The target is an SRPBCC family protein from Actinomycetota.

Target sequence: MAESVKDSIDISATAEEIFDVATDFEKYPEWNPQIKKVKILETDEDGYATEVWFEVDAKVRKVKYTLEYDYSKWPKGYSWKLVEGDVKKLSGSYKFDEFEDVTDVTYQLSIDPGFSVPGFLKRQGEKQIVKGALEDLKKRVEKG

Starting 64-residue minibinder: DEEEEIDFSKAGFFSPGFIERNRAIAERYYRRAVRDGEISEEELENFEEAFYRFLAIVYAFLNQ

The predicted pose of the binder on its target:
Amino acid sequence: MAESVKDSIDISATAEEIFDVATDFEKYPEWNPQIKKVKILETDEDGYATEVWFEVDAKVRKVKYTLEYDYSKWPKGYSWKLVEGDVKKLSGSYKFDEFEDVTDVTYQLSIDPGFSVPGFLKRQGEKQIVKGALEDLKKRVEKG
Amino acid sequence: DEEEEIDFSKAGFFSPGFIERNRAIAERYYRRAVRDGEISEEELENFEEAFYRFLAIVYAFLNQ
């Protein structure tokens, strides 16, 4: 079984509203202060960014990576994977399950850092990544 | 010998002495991983670099 971490949160918005906030990458520094630069490298015919480069100030060093996005399940979710960057492998997804003006948002993440990390440390870190991402997305979407 | 968790939240990252405190905790976890056969002695010898790289990864993706 491939190791991945996932968690869910309810957001009071439609799947399309959440999708648009989550994929508005150029505004990411407004609500993710660690993200310092974002560059849209490619877009599809509908204007959604399919390849995005990120530079993040991670206190002890800068982290850079390029992600490729798959929107084939729009508006019920999307996925991404690493093109290149400061990890060996990374993939993730959002699933948006909308009912009664509330959307259940599931975030799933898998990271291979490319070097040894004790499994319980890796799991602890990944759980916090997923929890933080969901909480911050909810806050961004619901605050408008 | 103590089971301590690293606080990977934003509050944890901003606490005084975060780097120094968590280096010691990480070392104990790496030694345990060697005893359990998960990680090699060679990997333990270089644990600080690996741990700091992992911290950077967690922080970079915290709030993605």

The site lay between the target's strands, which contributed the hydrophobic side chains of Val56, Val63, Tyr65 and Leu90, and a helical stretch bearing Phe120, Leu121, Gln124, Gly125 and Ile129. A target loop including Phe115 to Pro118 bordered it. The binder set its third helix between the strands and the helical stretch, its second helix against the loop, and its N-terminal segment alongside target Gln124.

Every structure and outcome here is a prediction, with no experimental affinity data behind it. Each variant was made from the best design so far, the incumbent, and compared with it.

## Variant 1

I6Q, F13R and Q64Y together ranked far worse than the starting design. Binder Ile6 had rested against target Leu121, while binder Phe13 and Gln64 had only grazed the site. Losing that hydrophobic contact or crowding the C-terminus may have hurt, but the variant could not be placed reliably enough to tell.

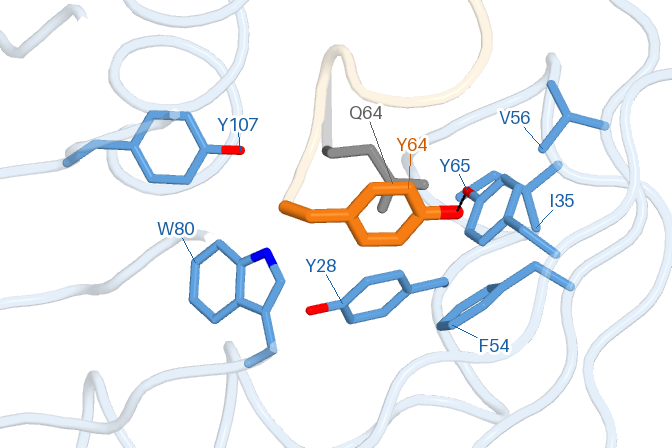
Q64Y with target Tyr28, Ile35 and Tyr65; in close-ups the old side chain is gray, the new one orange and target residues blue. Here and below, any dashes link polar atoms that lie close in one sampled model; the text follows the consensus of the predictions, so the two can differ.

## Variant 2

E5K, F8H and F61L came out far behind in the prediction, and no dependable binding mode emerged. Binder Glu5 and Phe8 had met target Gln124, with Phe8 also covering target Gly125 and Gln128. Binder Phe61 had sat among target Tyr65, Leu90 and Ile129. Both ends of the binder changed at once, so no single mutation could be blamed.

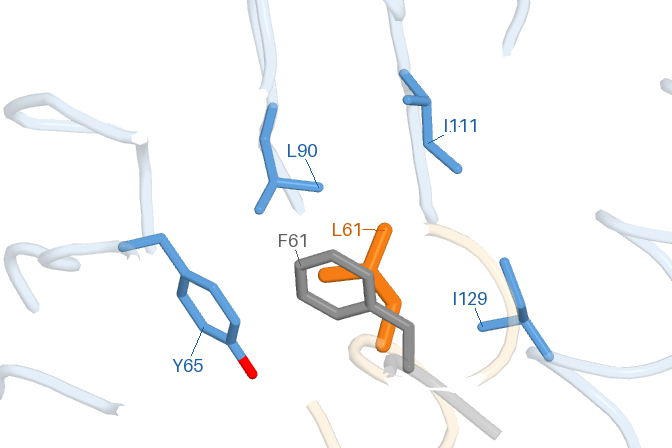
F61L with target Tyr65, Leu90, Ile111 and Ile129.

## Variant 3

Y29S, A33W and V58H were predicted to destabilize the complex severely. In the binder's second helix, Tyr29 had touched target Phe120 and Leu121, and Ala33 had met target Pro118. Binder Val58 had fitted against target Gly125 and Ile129, a close, nonpolar spot that plausibly suited a larger, polar histidine poorly. The variant's placement was too uncertain to confirm this.

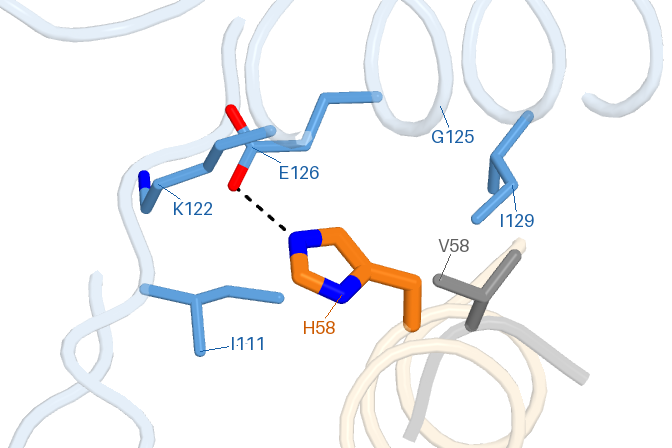
V58H with target Lys122, Gly125, Glu126 and Ile129.

## Variant 4

F14L, A50N and Y59A ranked about level with the incumbent and were not kept. Binder Tyr59 had spanned target Gln34 and Asp57 to Lys59, whereas alanine reached only Ala58. Binder Leu14 picked up target Ala58 and Val60, perhaps compensating. At binder position 50, asparagine lay against target Phe115 just as alanine had.

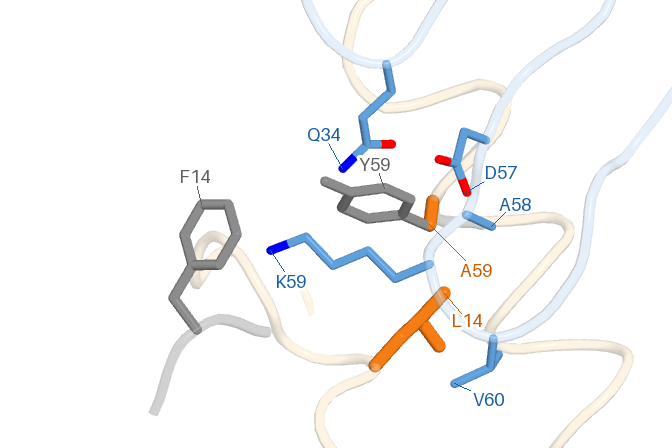
Y59A and F14L with target Gln34 and Asp57 to Val60.

## Variant 5

The combination of A26I, Y29K and A60E underperformed badly in silico, yielding no trustworthy arrangement of the complex. Binder Ala26 had made no lasting contact, but Y29K removed an aromatic ring from target Phe120 and Leu121. Binder Ala60 had faced target Val56 and Val63, where burying a carboxylate would probably be costly.

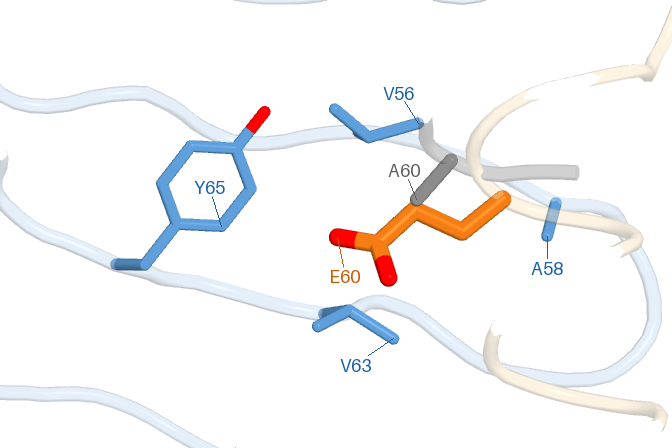
A60E with target Val56, Ala58, Val63 and Tyr65.

## Variant 6

I39L, Y59S and F61W were predicted to be harmless but no improvement, so the starting design remained the incumbent. Binder Trp61 kept the phenylalanine's partners and added target Leu67, suggesting room in that pocket, although binder Ile57 lost target Ile111 and Pro113. Binder Leu39 moved from target Ser116 to Pro118. Binder Ser59 made only glancing contact, again hinting that the tyrosine was dispensable.

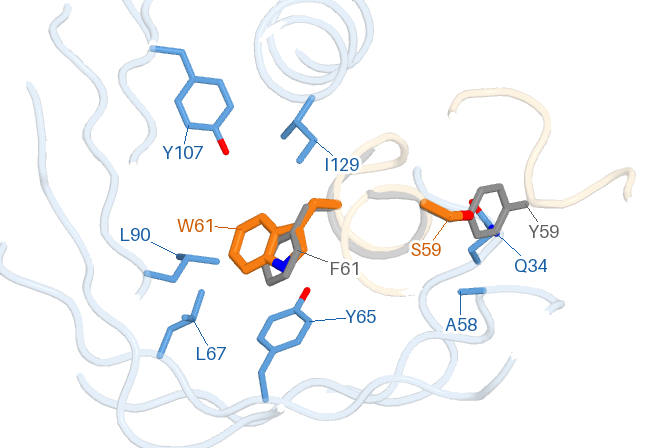
F61W and Y59S with target Gln34, Ala58, Tyr65, Leu67, Leu90 and Ile129.

## Variant 7

With Y30D, E38L and A60G, the design ranked far worse and could not be positioned with confidence. Binder Tyr30 and Glu38 had flanked target Pro118, hydrogen bonding to the target backbone at Ser116 and Gly119, respectively. The mutations removed both bonding groups, along with the methyl facing target Val56 and Val63. Glycine may also have weakened the binder's third helix.

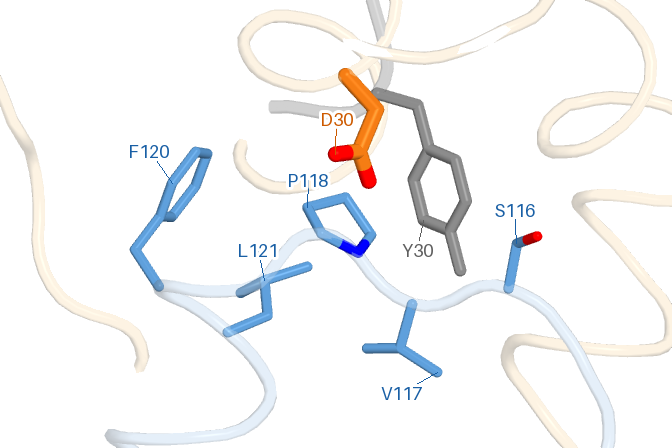
Y30D, with the variant laid onto the earlier design's pose, beside target Ser116, Pro118 and Leu121.

## Variant 8

Y29S, Y52E and F61L came out ahead in the prediction, and all were carried forward. Binder Tyr52 had merely brushed target Val60; glutamate packed against it and formed a salt bridge with target Arg61. Binder Leu61 retained target Tyr65, Leu90 and Ile129 and took over the Ile111 contact from binder Ile57. Binder Ser29 lay against target Pro118 and Leu121, while binder Glu5 now met target Phe120.

The salt bridge was a plausible source of the gain, though it was not tested alone. Y29S and F61L had each appeared in a heavily penalized variant, which suggested that those losses depended on the accompanying mutations.

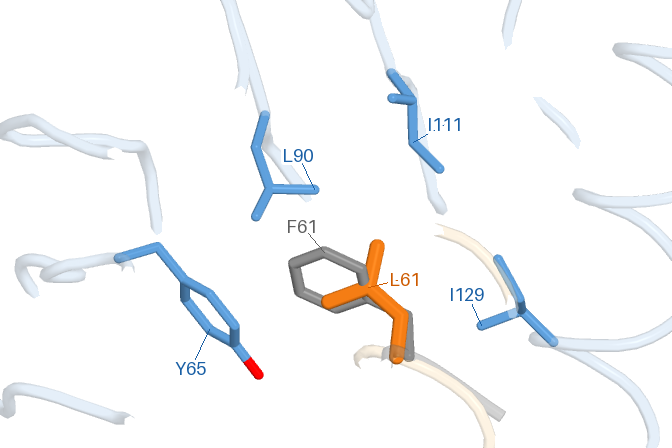
F61L among target Tyr65, Leu90, Ile111 and Ile129.

## Variant 9

E3L, Y30F and L62V left the ranking essentially unchanged and were set aside. Binder Phe30 lost the hydrogen bond to target Ser116 but stayed on Pro118 and Leu121, so the ring may have mattered more than the hydroxyl. Binder Leu3 still touched target Phe120. Binder Val62 kept target Ile129, gave up Gln128 and made a backbone hydrogen bond with Ala133.

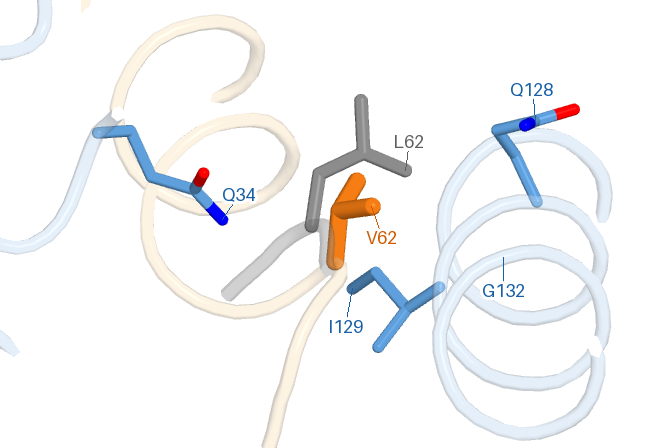
L62V with target Gln34, Gln128, Ile129 and Gly132.

## Variant 10

F8K, S9Q and A50I were predicted to be very harmful. Binder Phe8 had covered target Gln124, Gly125 and Gln128, but neither Lys8 nor Gln9 held on to the target, and neighboring Glu5 and Ile6 lost their packing too. Binder Ile50 still met target Phe115. The pattern suggested that the ring, lying over the space left by a glycine, had anchored the N-terminal loop.

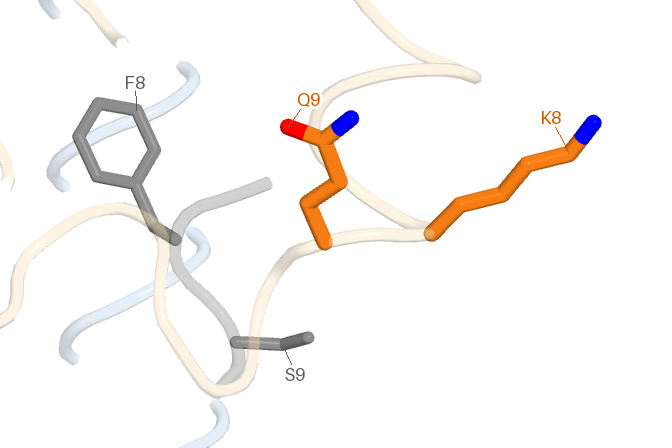
F8K and S9Q, with the old binder laid onto the new pose and no target residue close enough to be drawn.

## Variant 11

F14E, S29W and F54E fell far behind the incumbent in the prediction, with no credible placement. Binder Phe54 had nestled among target Phe115, Val117, Leu121, Lys122 and Gly125, and binder Phe14 had touched target Ala58 and Val60. Putting charges on these largely nonpolar surfaces was a likely cause, although tryptophan might also have crowded target Pro118 and Leu121.

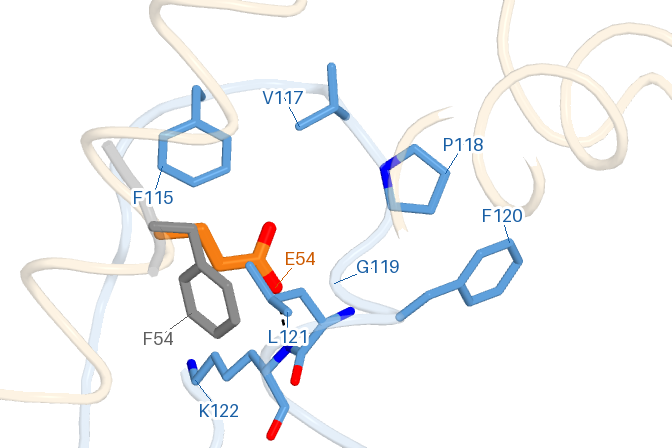
F54E with target Phe115, Val117, Leu121 and Lys122.

## Variant 12

The variant carrying I39M, E52L and A60R ranked far worse. Binder Met39 preserved the contacts with target Ser116 to Pro118, but binder Leu52 lost both target Val60 and the Arg61 salt bridge. Binder Arg60 met target Ala58 and Val63 in place of Val56 and Val63. The lost charge pair and a long, charged side chain in an alanine-sized space could each have contributed.

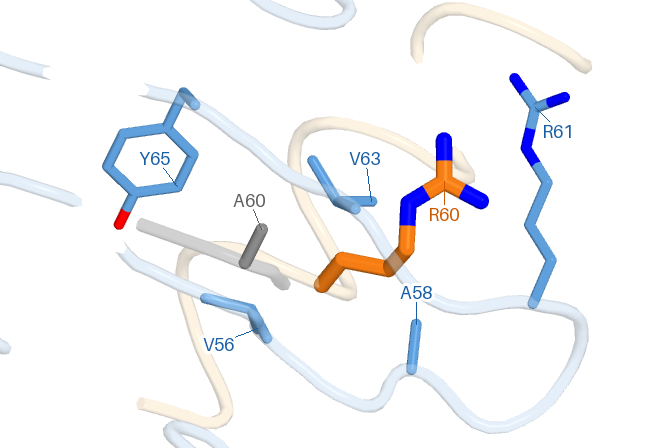
A60R with target Val56, Ala58, Arg61 and Val63.

## Variant 13

E52Q, R53L and V58K were predicted to destabilize the complex greatly. Binder Leu53 removed a positive charge near target Arg61, but binder Gln52 gave up the salt bridge to that same residue. Binder Lys58 left target Gly125 and Ile129 for Glu126 and the backbone of Lys122. The whole binder shifted and shed N-terminal contacts with target Phe120 and Leu121, possibly because lysine could not occupy the valine's niche.

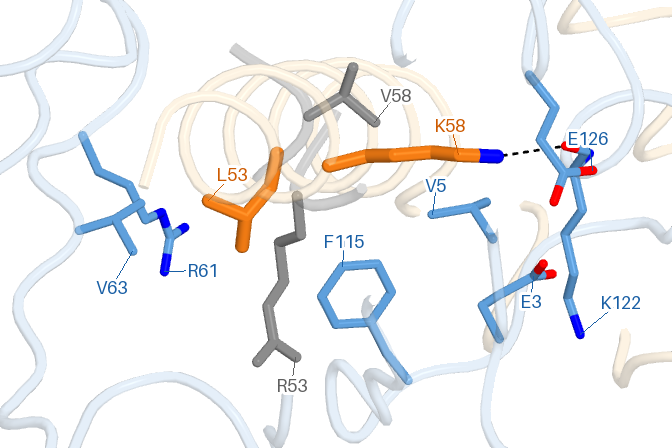
R53L and V58K with target Arg61, Phe115, Lys122 and Glu126.

## Variant 14

A11E, G12A and A50N outperformed the incumbent in silico and were adopted. Binder positions 11 and 12 had no persistent target contact before or after, and position 50 stayed on target Phe115, so the mutated residues' contacts did not explain the gain. Elsewhere, binder Lys10 formed a salt bridge with target Asp136, and binder Tyr30 added packing against target Ser116 and Val117. Replacing glycine may have steadied the first helix, which carried Lys10.

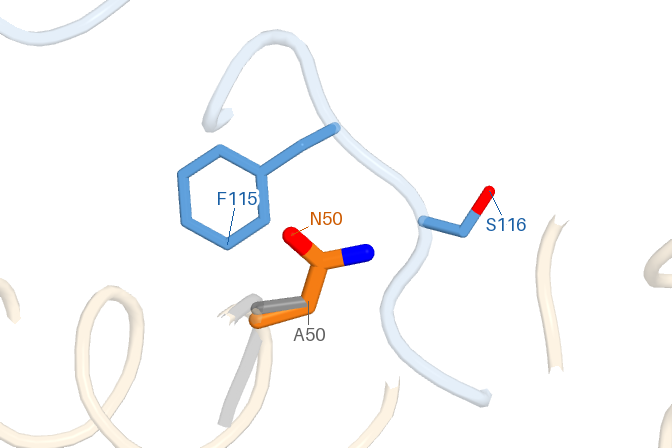
A50N with target Phe115 and Ser116.

## Variant 15

E5Y, F14L and Y59L came out even in the prediction, leaving the incumbent in place. Binder Tyr5 kept the glutamate's partners, target Phe120 and Gln124. Binder Leu14 made a backbone hydrogen bond to target Lys59, while binder Leu59 retained only target Ala58. Once more, reduced contact at binder position 59 carried no evident net cost.

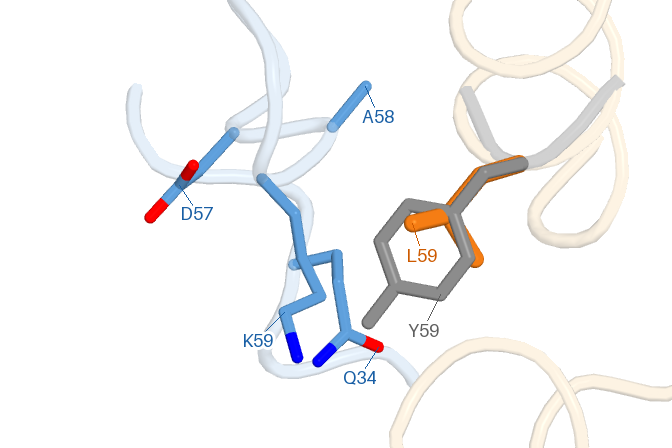
Y59L with target Gln34, Asp57, Ala58 and Lys59.

## Variant 16

E5Y, A26L and N63Q ranked worse. Binder Leu26 settled on target Leu121, but binder Ile6 lost that contact and Tyr5 no longer held the target. Binder Asn63 had hydrogen bonded to target Asn32 and touched Ala133 and Asp136; glutamine simply lay against Asn32 and Ile35. Since E5Y had just been tolerated, displacement of the N-terminal loop by Leu26 or the altered C-terminal contacts seemed likelier causes.

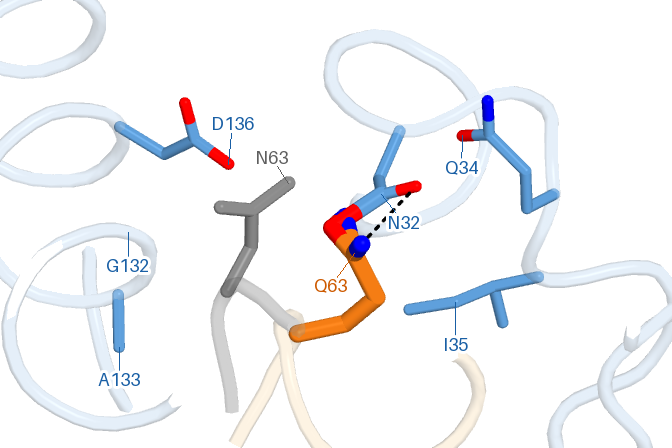
N63Q with target Asn32, Ile35, Ala133 and Asp136.

## Variant 17

A33W, E38S and I57V underperformed by a wide margin in silico. Binder Trp33 spread from target Pro118 onto Ser116 and Val117, while binder Ser38 lost the glutamate's hold on target Pro118 and Gly119. The shorter binder Val57 kept target Val87 but missed Pro113 and Phe115. Binder Phe13 moved onto the target helix as Glu3 and Glu5 lost contacts there, suggesting a broader rearrangement.

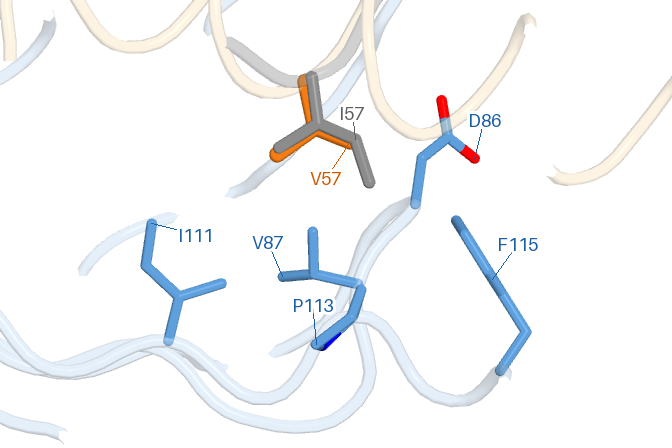
I57V with target Val87, Ile111, Pro113 and Phe115.

## Variant 18

E4L, I39L and E43D were predicted to be helpful and gave the new incumbent. Binder Glu4 had scarcely reached the target, whereas leucine packed against target Phe120 and made a backbone hydrogen bond to Gln124. Binder Leu39 kept target Ser116 and Pro118, and binder Asp43 preserved the hydrogen bond to Ser116. Binder Phe8 and Phe51 gained target Leu121 as binder Ile6 lost it. Hydrophobic cover for Phe120 may have helped, but the mutations were not separated.

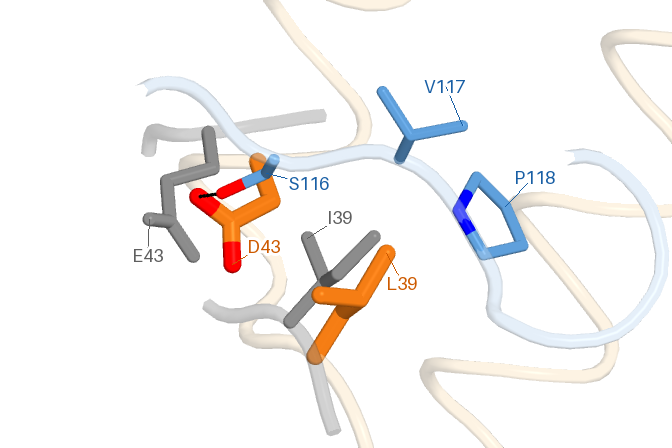
I39L and E43D with target Ser116, Val117 and Pro118.

## Variant 19

E5Y, F13L and F14L ranked about the same as the incumbent and were not retained. Binder position 5 switched from target Phe120 to Gln124. Binder Leu13 made no stable contact, while Leu14 engaged target Lys59 through packing and a backbone hydrogen bond. These peripheral changes brought no net predicted benefit.

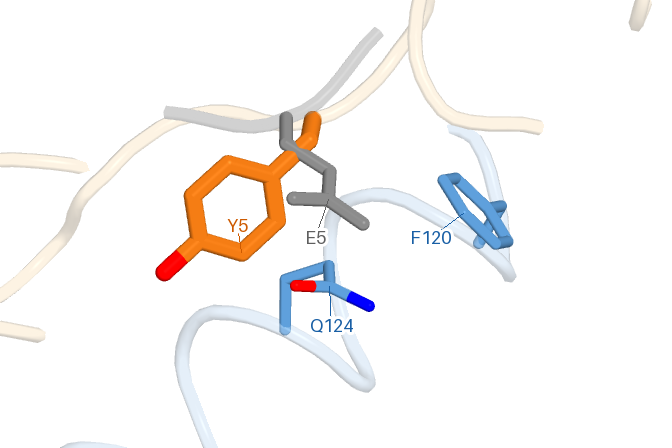
E5Y with target Phe120 and Gln124.

## The resulting design

Variant 18 was the overall best. It ranked far better than the start, had a confidently predicted interface, and carried E4L, A11E, G12A, Y29S, I39L, E43D, A50N, Y52E and F61L.

Final sequence: DEELEIDFSKEAFFSPGFIERNRAIAERSYRRAVRDGELSEEDLENFEENFERFLAIVYALLNQ

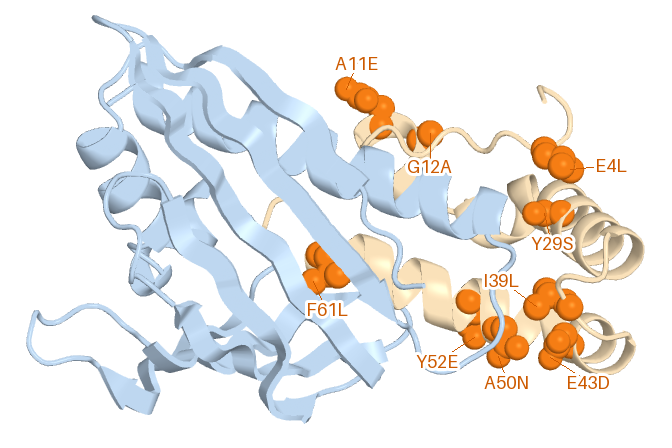
The whole final complex, with the target pale blue, the binder pale orange and side chains that differ from the start as orange spheres.

## What the predictions favored

Because mutations came in groups, the preferences at individual positions remained inferences. The predictions favored a nonpolar face on the binder's third helix: Phe54 against target Phe115, Val117 and Leu121, Ile57 against target Val87 and Pro113, a compact Val58 over target Gly125, and a small Ala60 against target Val56 and Val63. Binder position 61 accepted leucine or an aromatic side chain in the pocket by target Tyr65 and Leu90.

Around that core, the better designs kept binder Phe8 on the target helix and an aromatic residue at binder position 30 on target Pro118, and the best added binder Leu4 on target Phe120. Favored polar pairings joined binder Glu52 to target Arg61, binder Lys10 to target Asp136, binder Glu38 to the target Gly119 backbone, an acidic binder residue 43 to target Ser116, and binder Asn63 to target Asn32. Binder position 59 tolerated a range of side chains.

The predictions disfavored variants that put charge at binder positions 8, 30, 54, 58 or 60, added bulk at 33, 58 or 60, or removed the glutamate at 38 or 52.